Designing a nanobody against a Lactobacillus acylphosphatase

The target is an acylphosphatase, an enzyme that hydrolyses acyl phosphates, from an unclassified Lactobacillus. The sequence used here may be a single domain of the protein.

Target sequence: METWQLTVSGIVQGVGFRWSVLNLAKQMNICGTVCNNSDQTVTITLQTSLDRVNQFCTELPQKISQFARITKIHKEKLTNVAKMSSFHVLY

Starting nanobody (VHH, 114 residues): QVQLVESGGGLVQVGGSLRLSCVVSGSDYRIYFMGWYRQAPGKRREMVADIFGTGTKNYAGSVKGRFTISRDNAKKTSYLQMNNVKPEDTGVYYCRLFQGDDYWGQGTQVTVSS

Predicted starting complex, target first:
């Protein structure tokens, strides 16, 4: 089980973006987290394989509202992260 | 068992400084996400600052530029450096760890006096 952290840039706060992330993660049966950052980016963490992370990144723009826009996704693999049992929004 | 112990709270004068510490015990995993939250009497608990294991830091607008969150991975400790404190910073400060599950400390009181 791999853990991947995504940093998402764009118009991604105040537009229902975290809700869309939560719904897609649940649809794909992926555990992890989503959190708004102070710099207007969003941190998404997914505990799954890289192939499924790539699928998530491909599908996410199709699931977000017309008011949201993704301009960049930075991926980073994390090691030694405890297994998560669900998908959480971190406030 | 994972446990979080806050320390460093107390009385501080307006404009002064205080450093809070939160030590995590009972976990062999890397710290994924830690945060500091506060609750004033009669108000909801609010986020103050958080930090990811990767080093990304976030701050509430009301403390940005005055407070600094940091961590020491080897000691499994998070710090909140509070500078130029204001009366509205008074409250109980809670340490939070999210690492598979969500863990909260018991809180430490910070009181800003004039």
């Amino acid at each position: 089980m791999e853990t991947w952290q995504l940093t998402v840039s764009g118009i991604v706060q105040g537009v229902g973006f975290r809700w869309s992330v939560l719904n897609l993660a649940k649809q794909m049966n992926i555990c992890g987290t989503v959190c708004n950052n102070s710099d207007q980016t969003v941190t998404i963490t997914l505990q799954t394989s890289l192939d499924r992370v790539n699928q998530f990144c491909t599908e996410l723009p199709q699931k977000i509202s017309q008011f949201a826009r993704i301009t960049k996704i930075h991926k980073e693999k994390l090691t030694n992260v405890a297994k998560m049992s669900s998908f959480h929004v971190l406030y | 068992q994972v446990q979080l112990v806050e320390s460093g709270g107390g009385l501080v004068q307006v404009g002064g400084s205080l450093r809070l510490s939160c030590v995590v015990s009972g976990s062999d995993y890397r710290i994924y996400f830690m945060g500091w939250y506060r609750q004033a009497p009669g108000k909801r608990r609010e986020m103050v600052a958080d930090i990811f294991g990767t080093g990304t830091k976030n701050y509430a607008g009301s403390v940005k530029g005055r407070f600094t969150i940091s961590r020491d991975n080897a000691k499994k400790t998070s710090y909140l450096q509070m500078n130029n404190v204001k009366p509205e910073d008074t409250g109980v400060y809670y340490c939070r760890l999210f690492q598979g599950d969500d863990y909260w400390g018991q809180g430490t009181q910070v009181t800003v006096s004039s």

The site is a face of the target's beta strands, including Thr33, Cys35, Thr43, Thr45, His88 and Leu90. It is bordered by a loop at Ser38 and Asp39, another running from Leu78 to Met84, and the last residue, Tyr91. Numbering is sequential along each chain and follows no antibody scheme.

Every structure here, and every gain or loss in binding, is a computational estimate and has not been measured. Each round applies its swaps to the reference, the best design up to that point, and is compared with it.

Round 1. Asp28Ser + Arg30Asn + Thr56Arg is predicted to bind more tightly than the starting nanobody. In CDR1, Ser28 keeps the backbone hydrogen bond that aspartate makes to the target's Asn80. Asn30, like the arginine it replaces, lies against Asn80 and pairs with it backbone to backbone, and it adds a hydrogen bond to the backbone of the target's Thr79. In CDR2, Thr56 only grazes the target's Asn37, whereas the longer, positive Arg56 rests against it and forms a salt bridge with the target's Asp39. The binder's Asn58 also gains a further hydrogen bond to the target's Ser38. The new polar contacts plausibly account for the gain, though no one swap can be credited. All three enter the reference.

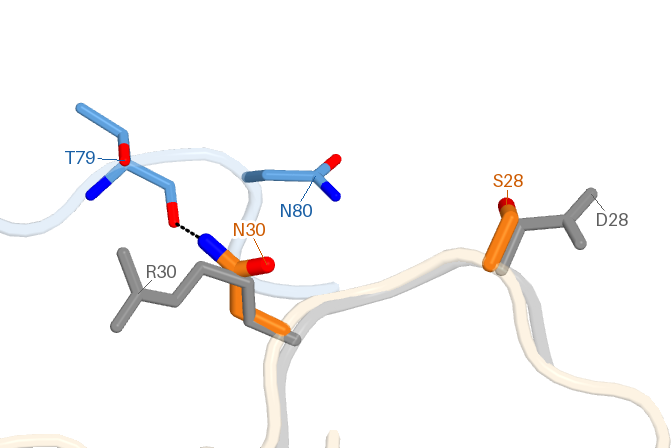
Arg30Asn and Asp28Ser beside the target's Thr79 and Asn80, with old side chains in gray, new ones in orange and target residues in blue. Dashes in these pictures mark polar contacts in a single prediction; the text counts only contacts that most of the models share.

Round 2. Phe33Leu, in CDR1, is computed to be favorable. The binder's phenylalanine sits against the target's Leu90, while the leucine hardly reaches it, so the contacts do not explain the gain. One possibility is that a smaller side chain that is still hydrophobic fits more easily among its neighbors. Leu33 is carried forward.

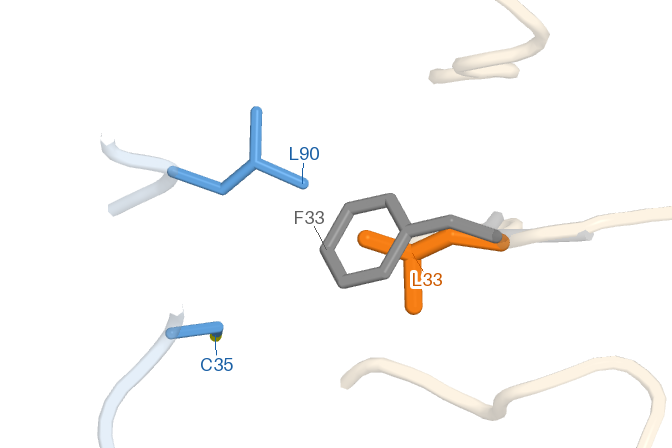
Phe33Leu with the target's Cys35 and Leu90.

Round 3. With Tyr32Phe, the nanobody is predicted to bind more tightly. This CDR1 tyrosine hydrogen-bonds to the target's Thr33 and Thr45, and its ring nestles among those threonines and the target's Leu78, Val81 and Met84. Phenylalanine gives up the hydrogen bonds and keeps all of the packing. The pocket is largely nonpolar, so the likely reading is that the hydroxyl's bonds do not repay the cost of taking it out of water. Phe32 joins the reference.

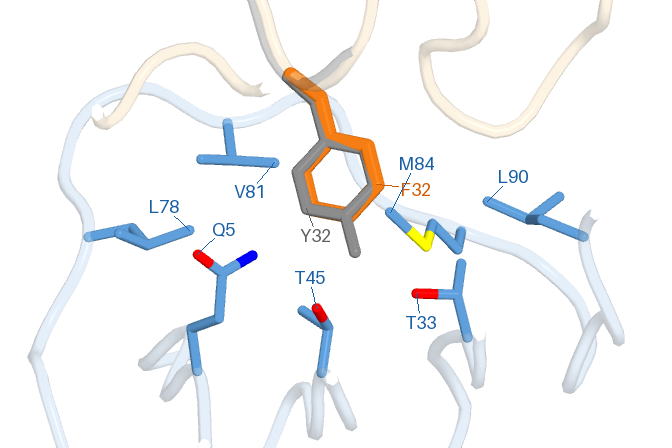
Tyr32Phe among the target's Thr33, Thr45, Leu78, Val81 and Met84.

Round 4. Ser28Thr + Tyr29Ser + Leu33Gly is computed to be strongly unfavorable. No reliable binding arrangement emerges, so only the old contacts can be read. In the reference, Ser28 bonds through its backbone to the target's Asn80, Tyr29 covers the target's Asn80, Val81 and Ala82, and Leu33 just brushes the target's Leu90. Serine cannot supply the surface of a ring, and glycine may leave a gap and loosen CDR1, but the effects cannot be separated. The reference is unchanged.

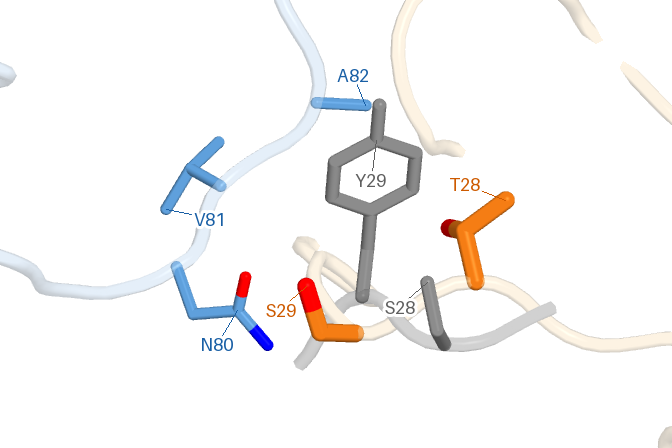
Tyr29Ser and Ser28Thr, overlaid on the reference pose, near the target's Asn80, Val81 and Ala82.

Round 5. The Asn30Pro variant is predicted to bind much more weakly. Proline still touches the target's Asn80, but the backbone pairing with that residue and the hydrogen bond to the target's Thr79 both disappear. The damage spreads along CDR1: Ser28 and Tyr29 lose their hold on the target's Asn80, and Phe32 parts from the target's Thr33. Proline has no backbone NH to donate and restricts the shape of the chain, which probably puts this loop out of register with the target's. Asn30 stays.

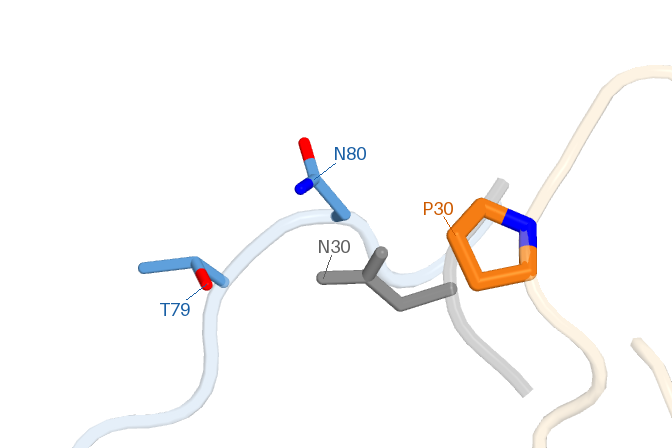
Asn30Pro next to the target's Thr79 and Asn80.

Round 6. Phe98Ile, in CDR3, is computed to be very unfavorable. The binder's phenylalanine spans the target's Thr33, Met84, His88 and Leu90, and isoleucine retains only Leu90. The binder's Phe32 also loses contact with the target's Thr33 and Val81, and its Arg96 no longer bonds to the backbone of the target's Tyr91. A new backbone pairing between the binder's Gln99 and the target's Ala82 does not compensate. Hydrophobicity alone seems insufficient here, since a short, branched side chain cannot cover the patch as a flat ring does. The swap is dropped.

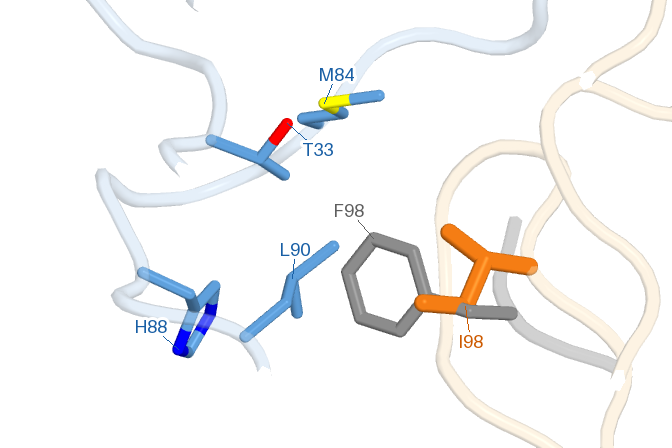
Phe98Ile facing the target's Thr33, Met84, His88 and Leu90.

Round 7. For Asn58Asp, in CDR2, the prediction is much weaker binding. The binder's asparagine lies against the target's Asn37 and hydrogen-bonds to Asn37, Ser38 and the Ser38 backbone. With aspartate, the complex cannot be modelled with confidence. The two side chains are almost the same shape, but aspartate lacks the amide's hydrogen-bond donor and brings a negative charge near the target's Asp39. Either difference could upset this network. The reference keeps Asn58.

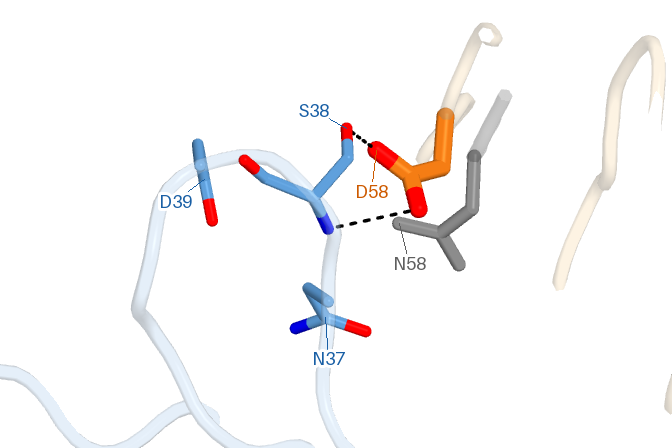
Asn58Asp by the target's Asn37, Ser38 and Asp39.

Round 8. Asn58Tyr is predicted to bind far more weakly. The ring leans on the target's Asn36, Asn37 and Tyr91 but makes none of the asparagine's hydrogen bonds. The binder's Lys57 gains a backbone pairing with the target's Ser38, while its Tyr37 and Arg96 both lose their bonds to the backbone of the target's Tyr91, and its Phe32 slips off the target's Val81. The bulky ring appears to shift the whole interface. Taken with the aspartate result, this suggests that the position needs a compact, neutral amide. The reference stands.

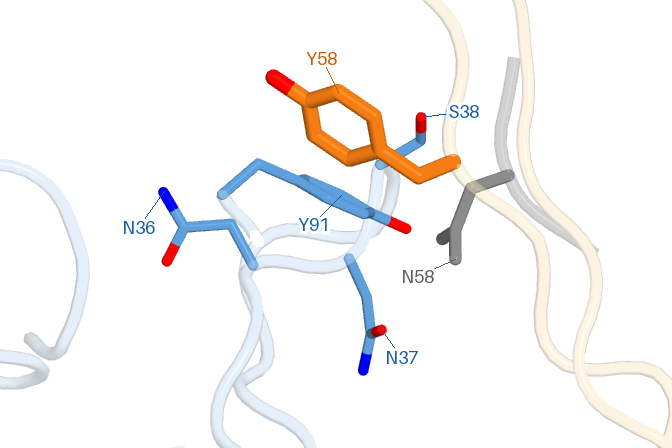
Asn58Tyr with the target's Asn36, Asn37, Ser38 and Tyr91.

Round 9. Phe52Tyr + Lys57Arg + Phe98Tyr is computed to be highly unfavorable, and it yields no trustworthy complex. In the reference, Phe52 of CDR2 rests on the target's Cys35 and Thr43, Lys57 is only marginally in touch with the target's Ser38, and Phe98 fills the patch around the target's Met84 and Leu90. Each swap looks conservative, but two of them add a hydroxyl to a ring that lies against the target. Crowding or an unpaired polar group is a plausible cause, though no swap is tested alone. None is kept.

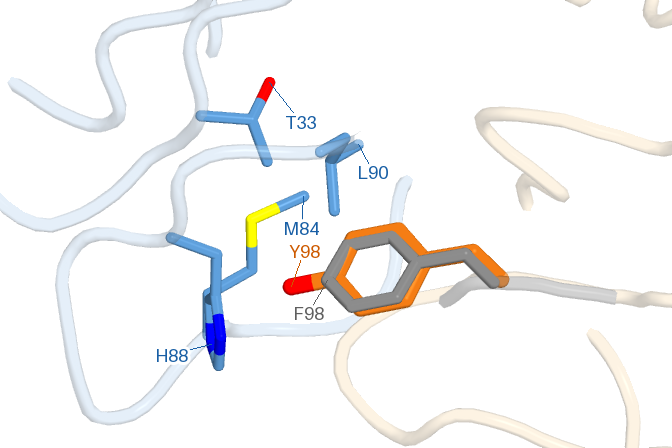
Phe98Tyr, overlaid on the reference pose, with the target's Thr33, Met84, His88 and Leu90.

Round 10. Combining Ser28Asp + Asn58Ser + Phe98Trp gives a nanobody predicted to bind much more weakly. Its position on the target is too uncertain for new contacts to be assigned. Aspartate restores the starting residue at 28, where both it and serine have made a backbone bond to the target's Asn80. Serine at 58 may be too short for the bonds to the target's Asn37 and Ser38, and tryptophan may be too large for the space that Phe98 occupies. The blame cannot be divided, and the set is discarded.

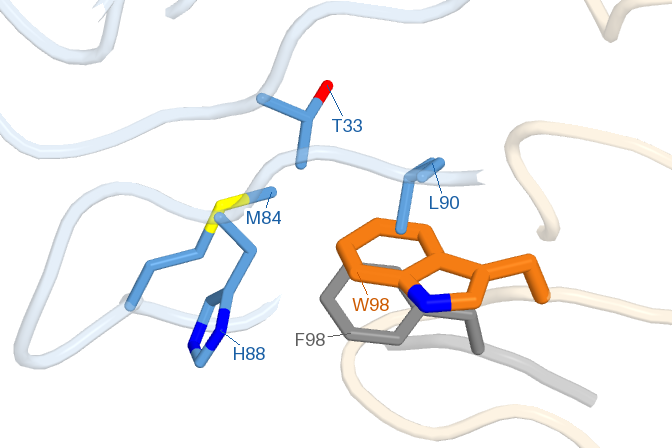
Phe98Trp against the target's Thr33, Met84, His88 and Leu90.

Round 11. Leu33Asp is computed to be strongly unfavorable, with no dependable model of the complex. The binder's leucine makes only glancing contact with the target's Leu90, so lost packing is unlikely to be the whole reason. More probably, a carboxylate is costly to bury in these hydrophobic surroundings. Both phenylalanine and leucine support a modelled interface here, which fits a preference for a nonpolar residue even where direct contact is slight. Leu33 remains.

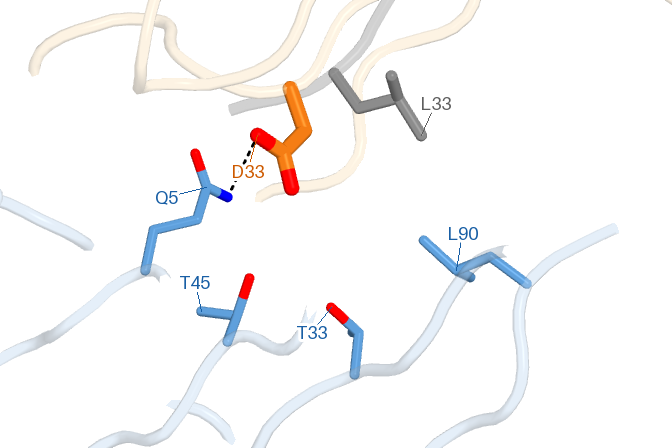
Leu33Asp near the target's Gln5, Thr33, Thr45 and Leu90.

Round 12. Tyr29Asn is predicted to bind more weakly. The binder's tyrosine lies across the target's Asn80, Val81 and Ala82. Asparagine keeps the contact with Ala82 and forms a hydrogen bond to Asn80, but it no longer packs against Asn80 or Val81. Broad coverage of this target loop seems to be worth more than the added polar contact. Tyr29 is retained.

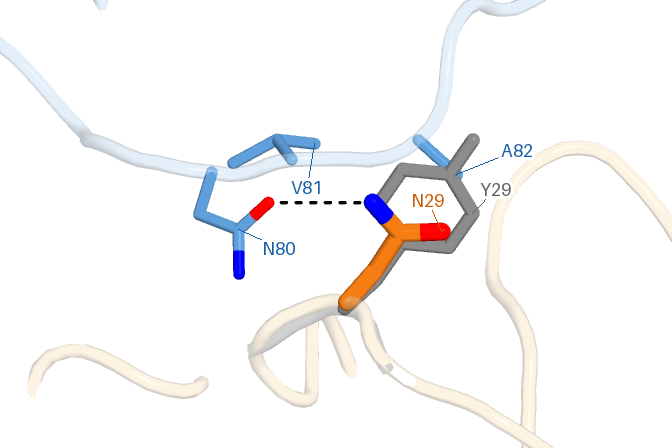
Tyr29Asn along the target's Asn80, Val81 and Ala82.

Round 13. The set Tyr29Glu + Phe52Asn + Gln99Leu is computed to be very unfavorable, and no convincing bound structure is found. It removes two of the binder's rings, Tyr29 from the target's Asn80 to Ala82 stretch and Phe52 from the target's Cys35 and Thr43, and puts polar groups in their place. Gln99 in CDR3 scarcely meets the target's Ala82 to begin with. The missing rings are the likelier cause, although this round cannot isolate them. The reference does not change.

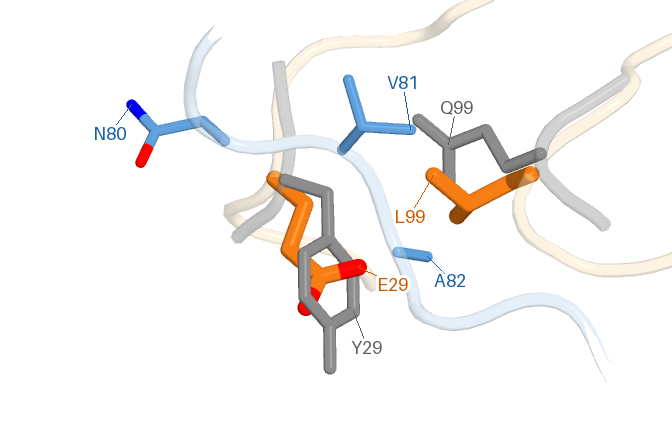
Tyr29Glu and Gln99Leu around the target's Asn80, Val81 and Ala82.

Round 14. With Tyr29Trp + Phe32Tyr + Tyr59Lys, binding is predicted to be far weaker. Despite its size, Trp29 touches only Ala82 of the target loop. Tyr32 regains its hydrogen bonds to the target's Thr33 and Thr45 but loses packing with Thr33, Val81 and Met84. In CDR2, Lys59 merely skims the target's Ser38, to which Tyr59 makes a backbone hydrogen bond. The binder's Ser28 also loses its bond to the target's Asn80. Round 3 suggests that the restored hydroxyl explains part of the loss, while the shares of the other swaps are unknown. All three are set aside.

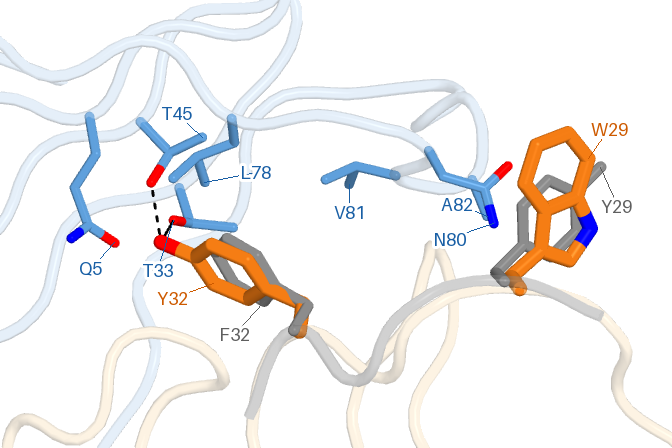
Phe32Tyr and Tyr29Trp with the target's Thr33, Thr45, Leu78, Asn80, Val81 and Ala82.

Round 15. Tyr29Phe + Asn58Gly + Gly100Asn is computed to be highly unfavorable, and the variant cannot be placed reliably on the target. Phenylalanine preserves a ring at 29, where tyrosine covers the target's Asn80 to Ala82. Glycine at 58 removes the side chain that bonds to the target's Asn37 and Ser38. Asparagine at 100 adds bulk where a CDR3 glycine lies just within reach of the target's Met84 and His88. Rounds 7 and 8 make position 58 the main suspect, without clearing the others. Nothing is carried forward.

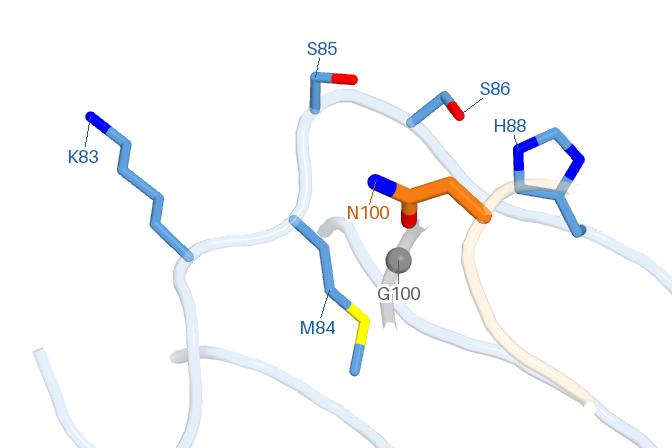
Gly100Asn beside the target's Lys83, Met84, Ser85, Ser86 and His88.

Round 16. Ser28Asn is predicted to bind much more weakly. The backbone hydrogen bond to the target's Asn80 survives, and the only contact lost is between the binder's Phe32 and the target's Val81. That small change does not explain so large a drop. An effect on the shape of CDR1 is possible but is not shown. Ser28 stays.

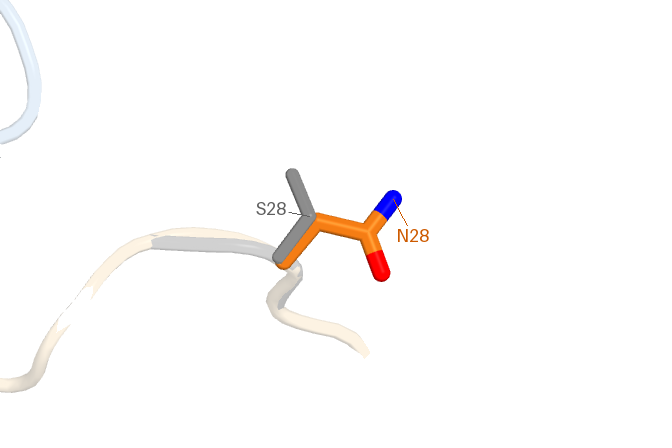
Ser28Asn, with no target residue near enough to be drawn.

Round 17. Arg96Pro, at the base of CDR3, is computed to be strongly unfavorable and gives no credible complex. The binder's arginine hydrogen-bonds to the backbone of the target's Tyr91, as does the framework's Tyr37. Proline cannot donate such a bond, and it may also distort the strand that leads to the binder's Phe98. The reference keeps Arg96.

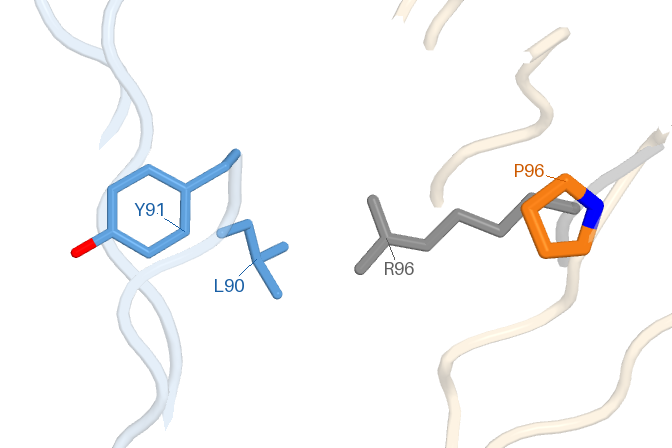
Arg96Pro, overlaid on the reference pose, near the target's Leu90 and Tyr91.

The best design overall is the reference reached in round 3, which carries Asp28Ser + Arg30Asn + Tyr32Phe + Phe33Leu + Thr56Arg. It is predicted to bind far more tightly than the starting nanobody, and its interface is modelled with confidence.

Final sequence: QVQLVESGGGLVQVGGSLRLSCVVSGSSYNIFLMGWYRQAPGKRREMVADIFGTGRKNYAGSVKGRFTISRDNAKKTSYLQMNNVKPEDTGVYYCRLFQGDDYWGQGTQVTVSS

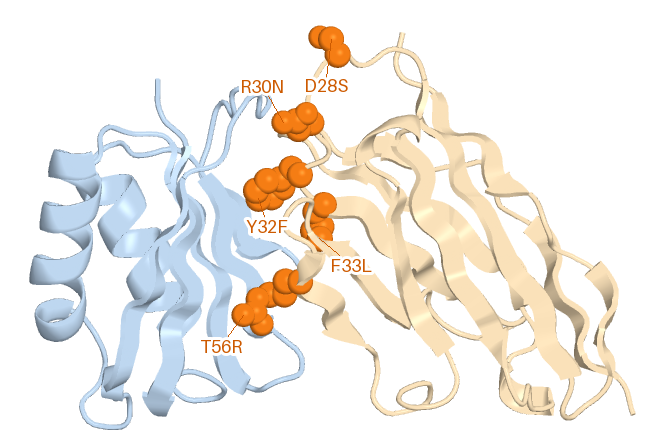
The whole final complex, with the target in pale blue, the binder in pale orange and the side chains that differ from the start as orange spheres.

Against this target, the predictions favor a nonpolar center built from aromatic rings. The binder's Phe32 sits between the target's threonines and its Leu78, Val81 and Met84, and does better without a hydroxyl. Phe98 covers the target's Thr33, Met84, His88 and Leu90, and Tyr29 lies along the target's Asn80 to Ala82. Phe52 rests on the target's Cys35 and Thr43, though it is never varied alone. At binder position 33, leucine is preferred to both phenylalanine and aspartate.

Around that center, the predictions favor well-placed polar groups. The binder's Ser28 and Asn30 hold the target's Thr79 and Asn80, largely through backbone bonds. Asn58 supplies a neutral amide for the target's Asn37 and Ser38, supported by the Tyr59 backbone, while Arg56 offers a positive charge to the target's Asp39. The binder's Tyr37 and Arg96 secure the backbone of the target's Tyr91.

The changes the predictions disfavor in the binder are proline at 30 or 96, aspartate at 33 or 58, tyrosine at 58, asparagine at 28, and smaller side chains in place of the rings at 29 and 98. Added hydroxyls or bulk at 52 and 98 also warrant caution, though that evidence comes only from combined swaps.